# Changes to an antibody Fv designed against glutaredoxin

The target was a glutaredoxin from Gammaproteobacteria: MTTLTLYHREGCHLCDNMADALTPLAAELRFTLAYVDIDADPELRQRFNEKIPVLMVGEDVVCCHFLDEKALRQALTDG

The starting Fv, its heavy (H:) and light (L:) chains each numbered sequentially, was: VH: EVQLVESGGGLVKPGGSLKLSCAASGFTVGKYWMSWVRQSPEKRLEWVATIKSYSDETYYPDSVKGRFTISRDNAKNTLYLQMSSLRSDDTAIYYCTRALGKGSAFLYWGQGTILTVSS VL: DIVVTQSPKFMSTSAGDRVSITCKARQDISYRLNWYQQKPGQSPKLLIYRTVWLLTGVPDRFTGSGSGTDFTLTISSVQSEDVADYFCQQSYSTSVTFGAGTKLELK

Here is the predicted structure of the unmutated complex.
Amino acid sequence: MTTLTLYHREGCHLCDNMADALTPLAAELRFTLAYVDIDADPELRQRFNEKIPVLMVGEDVVCCHFLDEKALRQALTDG
Amino acid sequence: EVQLVESGGGLVKPGGSLKLSCAASGFTVGKYWMSWVRQSPEKRLEWVATIKSYSDETYYPDSVKGRFTISRDNAKNTLYLQMSSLRSDDTAIYYCTRALGKGSAFLYWGQGTILTVSS
Amino acid sequence: DIVVTQSPKFMSTSAGDRVSITCKARQDISYRLNWYQQKPGQSPKLLIYRTVWLLTGVPDRFTGSGSGTDFTLTISSVQSEDVADYFCQQSYSTSVTFGAGTKLELK
């Protein structure tokens, strides 16, 4: 089962929008969703601070700031 | 490291009052939505109070509205729950929580403090 | 208040089994359903946010699904550390409410 990870911060409306868009796709595309708060880990904060939301499949970035559903579907097919 | 430590629970007679405290560390209490959630002896969970981040705006269910008041002291990094007109069905473990998603979920929980209301 | 109803109340299973716990809301709550785990002697822990989102440190054998009125928490291969009570909680209204809980035990 492929895991998508959404790196987010509390109070981030772009993060909320991306999570909302991904939520119904979980059943259709059969992936697991991980919700990771970058402020809980100094290394994550340093890596992602101004880039959030960041959607990743494994170690590959799929998209930032806005959901790219085409890129997501390609990433799930390629992997 | 986020920690929440509740205190101030005890034995109170019906009609009595009690104030609970929650000492927070690892984050600034004023920057987050904070809540109290209680668990009855039957293990039923019930939300009882929320205070909004960066605000004095508060929210309560009908079961405790008018009897309970949530507040915080940002200088002490402490959350409070003032309870009055206590009833036997207020008997529970009271948890301090840091909420997620504007109070929609409860992310970090303290260990709880026990309130017993008995004649 | 929006009532959510959990089933089963009790579940006894073997390690490695797949188990499912259901939560039914009395009205459409979209995806606004969270899941909590409470191990014996511990405080509740948020497992799943908004139906499908696993929190940090939650094993991927835990899966949330559903929408509207019917929601499911699934453990694909139960481990001994999964012995706990499980609670659903709706967040569709500002007056959030919890299910009555499901106790998971190992045989």

All structures and outcomes here are computed predictions, not measurements, and real binding may differ.

## Trial 1: H:Tyr32His, H:Gly101Ala, L:Tyr31Trp

Of the starting design and this variant, the starting design was predicted to bind far better. H:Tyr32 had rested against the target's Glu10, which was also hydrogen-bonded to the backbone of H:Gly101. L:Tyr31 had covered the target's helical Thr23 and Pro24. The variant could not be placed reliably, so the separate effects of a smaller ring, an added methyl group and a larger ring stayed unknown.

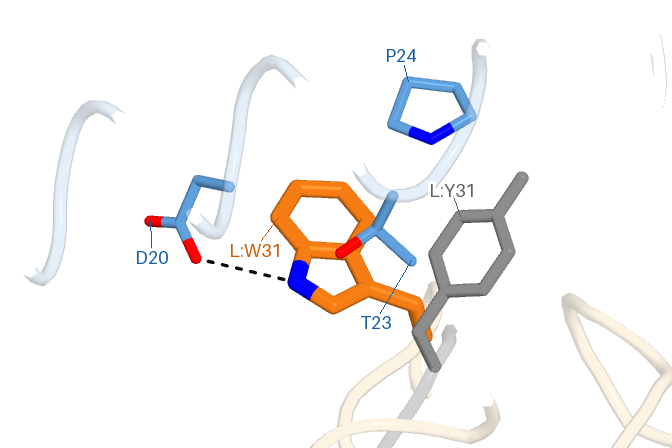
L:Tyr31Trp beside target Asp20, Thr23 and Pro24, with the old side chain gray, the new one orange and the target's residues blue. In every panel, a dashed line is a polar contact in that particular model; the text counts only contacts that most of the models share.

## Trial 2: H:Arg98His, L:Tyr31Leu, L:Thr56Phe

These changes sharply reduced predicted binding. H:Arg98 had grazed the target's Asp37, and L:Thr56 the strand from Tyr35 to Asp37. No dependable binding mode emerged. Leucine may have covered Thr23 and Pro24 less well than a flat ring, or phenylalanine may have crowded the strand.

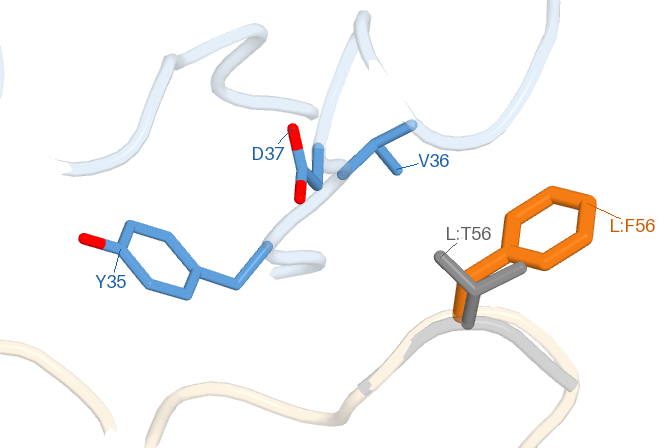
L:Thr56Phe, overlaid on the earlier pose, near target Tyr35, Val36 and Asp37.

## Trial 3: L:Tyr31Pro, L:Tyr49Asp, L:Arg50Pro

This variant looked, in prediction, like a far worse binder than the starting design. Its placement was uncertain. It lacked the ring against Thr23 and Pro24, the framework ring against the target's Tyr35, and the positive charge paired with the target's Asp20. The prolines might also have distorted their loops.

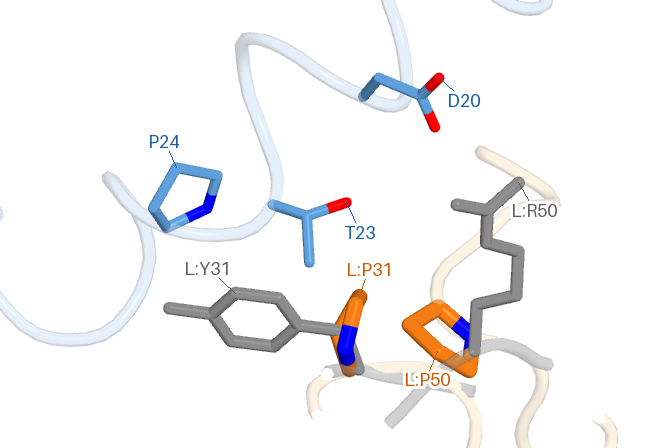
L:Tyr31Pro and L:Arg50Pro, overlaid on the earlier pose, near target Asp20, Thr23 and Pro24.

## Trial 4: L:Ser30Gly, L:Trp53Pro

A severe impairment of predicted binding followed these changes, and no convincing complex formed. L:Ser30 had made no lasting contact. L:Trp53, however, had lain between the target's helix and sheet, against Leu6, Ala19, Leu22, Leu33 and Tyr35, while hydrogen-bonding to Thr23. Proline can neither fill that hydrophobic space nor donate a hydrogen bond, making it the likelier cause.

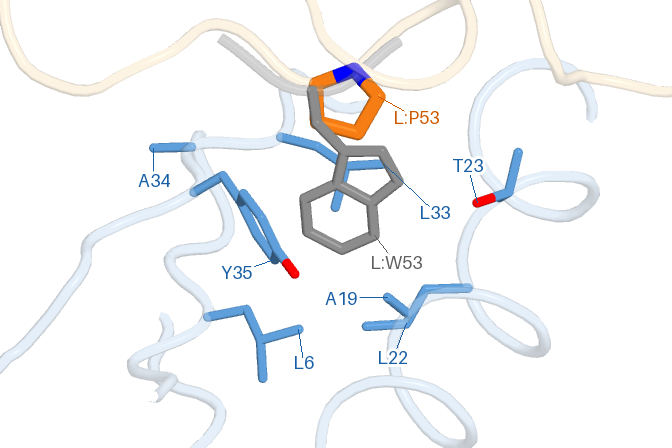
L:Trp53Pro, overlaid on the earlier pose, among target Leu6, Ala19, Leu22, Thr23, Leu33 and Tyr35.

## Trial 5: L:Tyr49Ser, L:Val52Thr, L:Leu55Val

Between this variant and the starting design, the prediction strongly favored the starting design. L:Tyr49 had leaned on the target's Tyr35, L:Leu55 had brushed it, and L:Val52 had met Thr23 and Ala26. The variant had no trustworthy pose. Smaller or more polar side chains plausibly left these surfaces poorly covered.

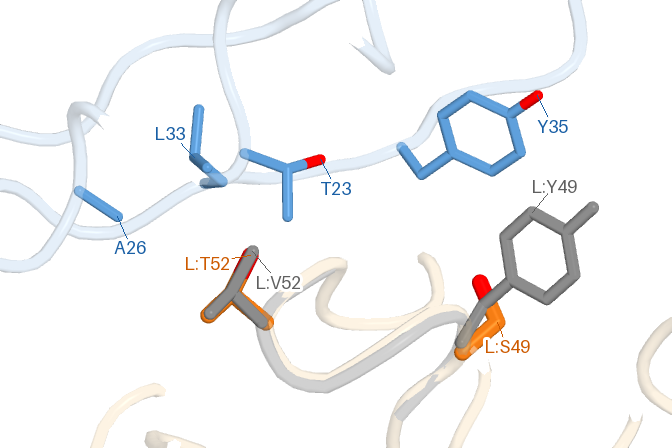
L:Val52Thr and L:Tyr49Ser, overlaid on the earlier pose, near target Thr23, Ala26, Leu33 and Tyr35.

## Trial 6: H:Tyr108Gly, L:Tyr49Trp, L:Arg50Gly

The effect of these changes was a steep drop in expected binding, with the variant's position unresolved. H:Tyr108 had only skimmed the target's Ala40. More probably important were the loss of the charge facing Asp20 and the bulkier ring facing Tyr35.

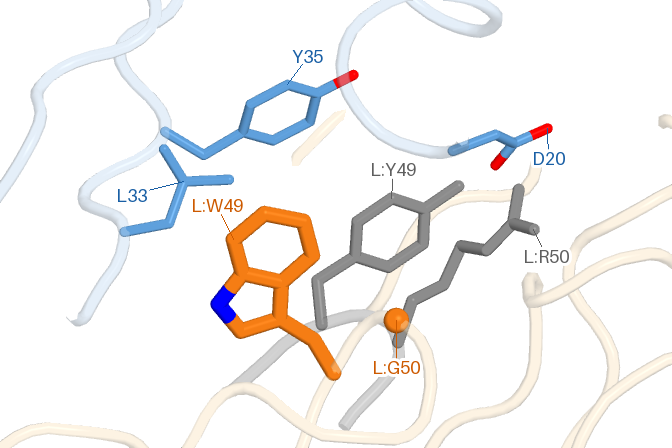
L:Tyr49Trp and L:Arg50Gly near target Asp20, Leu33 and Tyr35.

## Trial 7: H:Leu100Phe, L:Tyr49Pro, L:Leu55Ala

As modelled, this variant appeared a much poorer binder than the starting design. All three original side chains had touched the target's Tyr35, L:Leu55 only lightly. No reliable pose was found, and the larger ring in CDR-H3 apparently could not compensate for the two smaller light-chain residues.

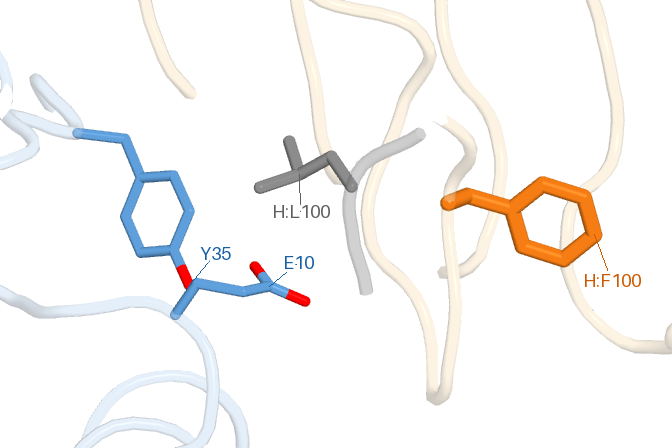
H:Leu100Phe, overlaid on the earlier pose, near target Glu10 and Tyr35.

## Trial 8: H:Tyr54Gly, L:Leu54Ile

What followed these changes was an enhancement of predicted binding, and the variant became the best design so far. H:54 made no persistent contact before or after. L:Ile54 kept the leucine's backbone hydrogen bonds to the backbone of the target's Leu33 and Tyr35. Isoleucine favors extended conformations and may have steadied this strand-like pairing, but the unchanged contacts did not explain the gain.

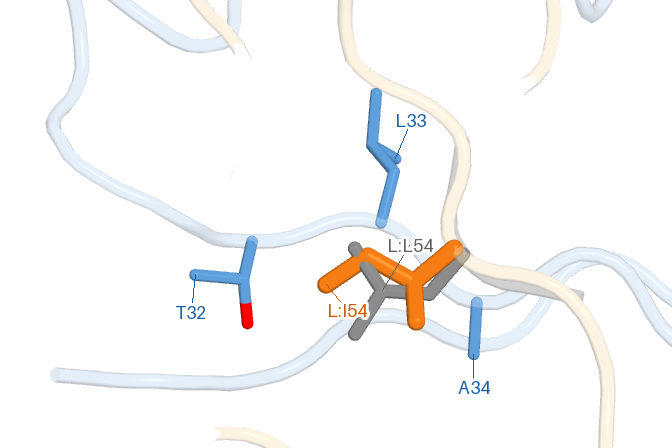
L:Leu54Ile beside target Thr32, Leu33 and Ala34.

## Trial 9: H:Leu100Ile, L:Tyr31Ile, L:Ile54Phe

Of this variant and the best design so far, the latter was by far the better predicted binder. The variant could not be positioned with confidence. Its changes reshaped the side chain against Tyr35, removed the ring over Thr23 and Pro24, and added bulk beside the backbone pairing. Any of these could have been responsible.

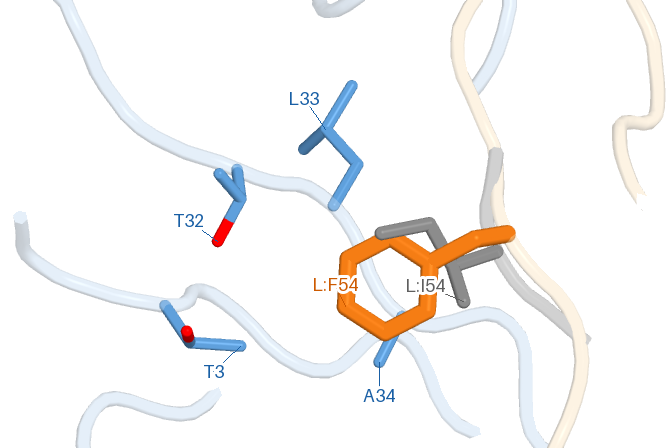
L:Ile54Phe near target Thr3, Thr32, Leu33 and Ala34.

## Trial 10: H:Lys52Glu, H:Ala99Asn, L:Ser30Gly

These changes boosted predicted binding and were carried forward. None of the original residues had been in steady contact with the target, and afterwards only H:Asn99 reached it, just brushing Glu10. The contacts offered little explanation, although loop shape or overall charge may have mattered. The tolerance of L:Ser30Gly here supported blaming L:Trp53Pro in trial 4.

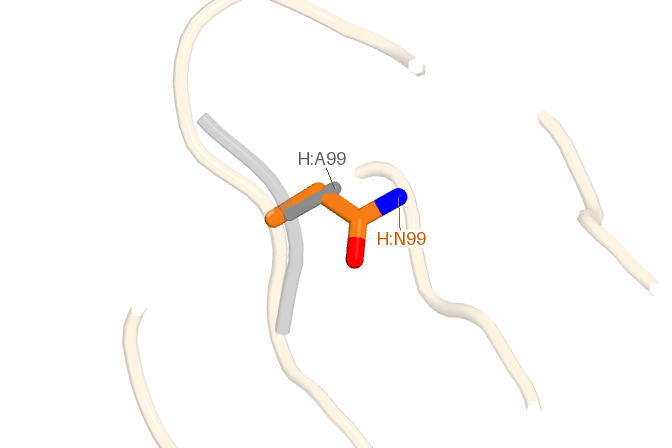
H:Ala99Asn, with no target residue close enough to be drawn.

## Trial 11: H:Gly30Asn, L:Arg32Asp, L:Arg50Lys

This variant looked like a better predicted binder than the best design so far, and replaced it. L:Lys50 preserved the arginine's salt bridge with the target's Asp20, while H:30 and L:32 had no steady contact before or after. Alongside the proline and glycine trials, this suggested that L:50 needed a positive charge rather than arginine specifically. The source of the gain remained unclear.

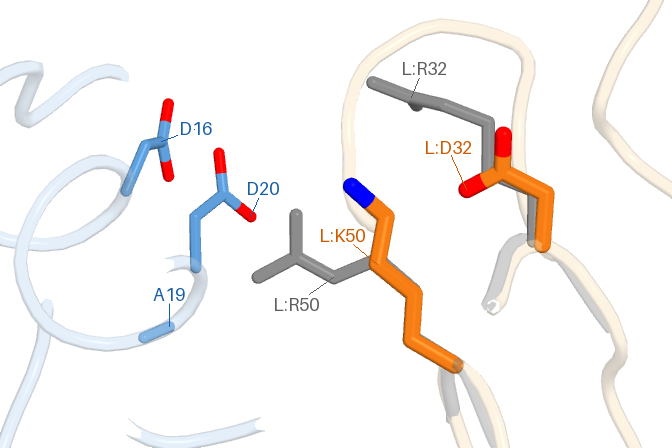
L:Arg50Lys and L:Arg32Asp near target Asp16, Ala19 and Asp20.

## Trial 12: L:Tyr49Trp, L:Ile54Tyr

These changes brought a large impairment of predicted binding relative to the best design so far. L:Trp49 still lay against the target's Tyr35, and L:Tyr54 kept the backbone pairing while adding contact with Thr32. L:Val52 gained contact with Ala26, but L:Trp53 lost one it had acquired with Ala34. The larger rings may have nudged CDR-L2 out of its best fit.

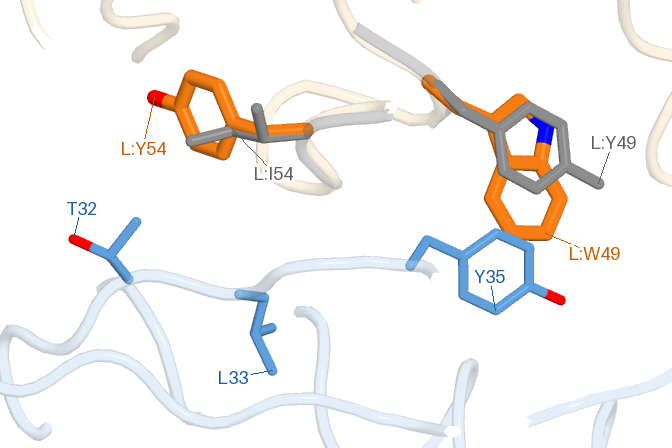
L:Ile54Tyr and L:Tyr49Trp near target Thr32, Leu33 and Tyr35.

## Trial 13: H:Tyr108Leu, L:Tyr49Ile

Set against this variant, the best design so far was predicted to bind much better. L:Ile49 still met the target's Tyr35, and L:Leu55 pressed closer to it. However, H:108 lost its faint contact with Ala40, and H:Lys102 lost a backbone hydrogen bond to Glu10 that the best design had by then formed. Either change might have shifted CDR-H3.

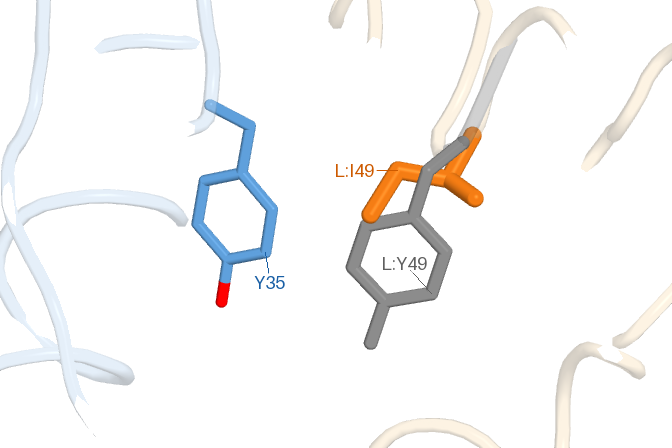
L:Tyr49Ile beside target Tyr35.

## Trial 14: L:Trp53Tyr, L:Thr56Ile

This pair greatly reduced predicted binding compared with the best design so far. L:Tyr53 still reached the target's Leu6, Ala19, Leu33 and Tyr35, but not Leu22 or Ala34, and it hydrogen-bonded to the Ala19 backbone instead of to Thr23. L:Ile56 grazed Tyr35 but no longer Val36. Incomplete filling by the smaller ring was the likelier, though unisolated, cause.

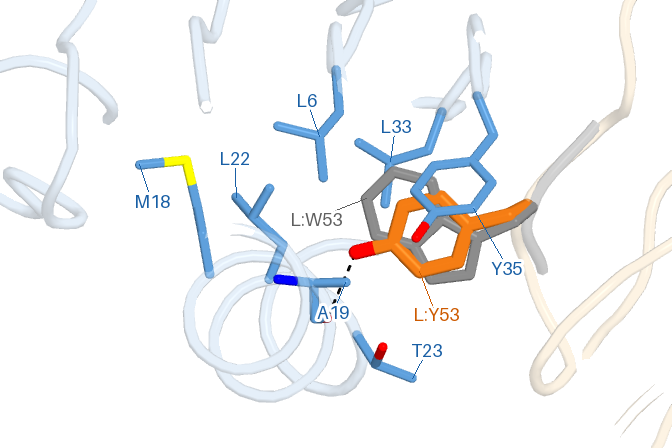
L:Trp53Tyr among target Leu6, Met18, Ala19, Leu22, Thr23, Leu33 and Tyr35.

## Trial 15: H:Tyr32Gly, L:Tyr49Thr, L:Leu55Tyr

In the prediction, this variant seemed a far weaker binder than the best design so far. L:Thr49 scarcely reached the target's Tyr35 and H:Leu100 lost contact with it, although L:Tyr55 now lay against it and L:Thr56 hydrogen-bonded to its backbone. Glu10 gained a salt bridge with H:Arg98 but lost the H:32 ring and its backbone bonds from H:Gly101 and H:Lys102. The new contacts apparently did not repay the lost ones.

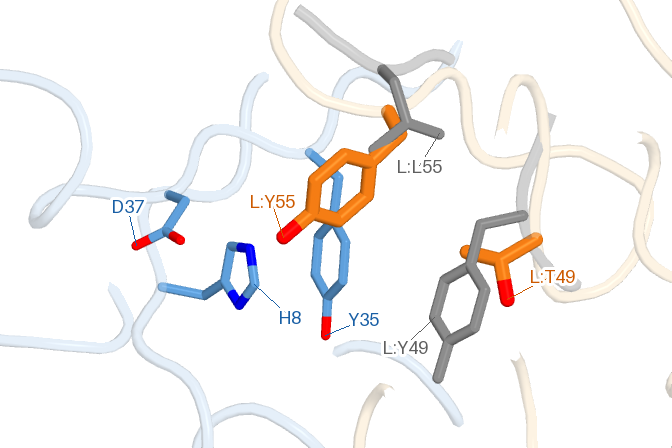
L:Leu55Tyr and L:Tyr49Thr near target His8, Tyr35 and Asp37.

## What the target favors

The best design overall came from trial 11. It had a confidently modelled interface and was predicted to bind far better than the start.

Its sequence was: VH: EVQLVESGGGLVKPGGSLKLSCAASGFTVNKYWMSWVRQSPEKRLEWVATIESGSDETYYPDSVKGRFTISRDNAKNTLYLQMSSLRSDDTAIYYCTRNLGKGSAFLYWGQGTILTVSS VL: DIVVTQSPKFMSTSAGDRVSITCKARQDIGYDLNWYQQKPGQSPKLLIYKTVWILTGVPDRFTGSGSGTDFTLTISSVQSEDVADYFCQQSYSTSVTFGAGTKLELK

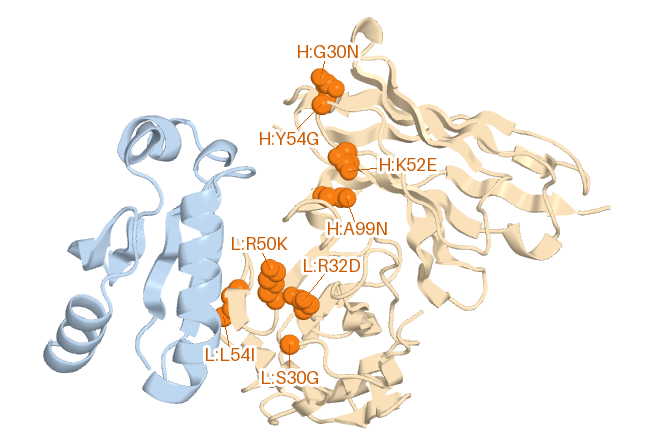
The whole final complex, with the target pale blue, the binder pale orange and side chains that differ from the start as orange spheres.

The predictions favored an interface centered on CDR-L2. Tryptophan at L:53 filled the hydrophobic space between the target's helix and sheet and hydrogen-bonded to Thr23. An aliphatic residue at L:54, isoleucine in the best design, paired through its backbone with Leu33 and Tyr35, and a positive side chain at L:50 met Asp20.

Around this core, L:Tyr49 and H:Leu100 flanked the target's Tyr35, L:Tyr31 covered Thr23 and Pro24, and L:Val52 touched Thr23. The loop residue Glu10 was held by H:Tyr32 and the backbones of H:Gly101 and H:Lys102.

The predictions disfavored variants that replaced L:Trp53, L:Tyr49 or L:Tyr31, removed the charge at L:50, or put an aromatic ring at L:54, though each was tested only alongside other changes. Predicted gains came from pairing conservative changes at the interface with changes outside it, or from altering only its periphery.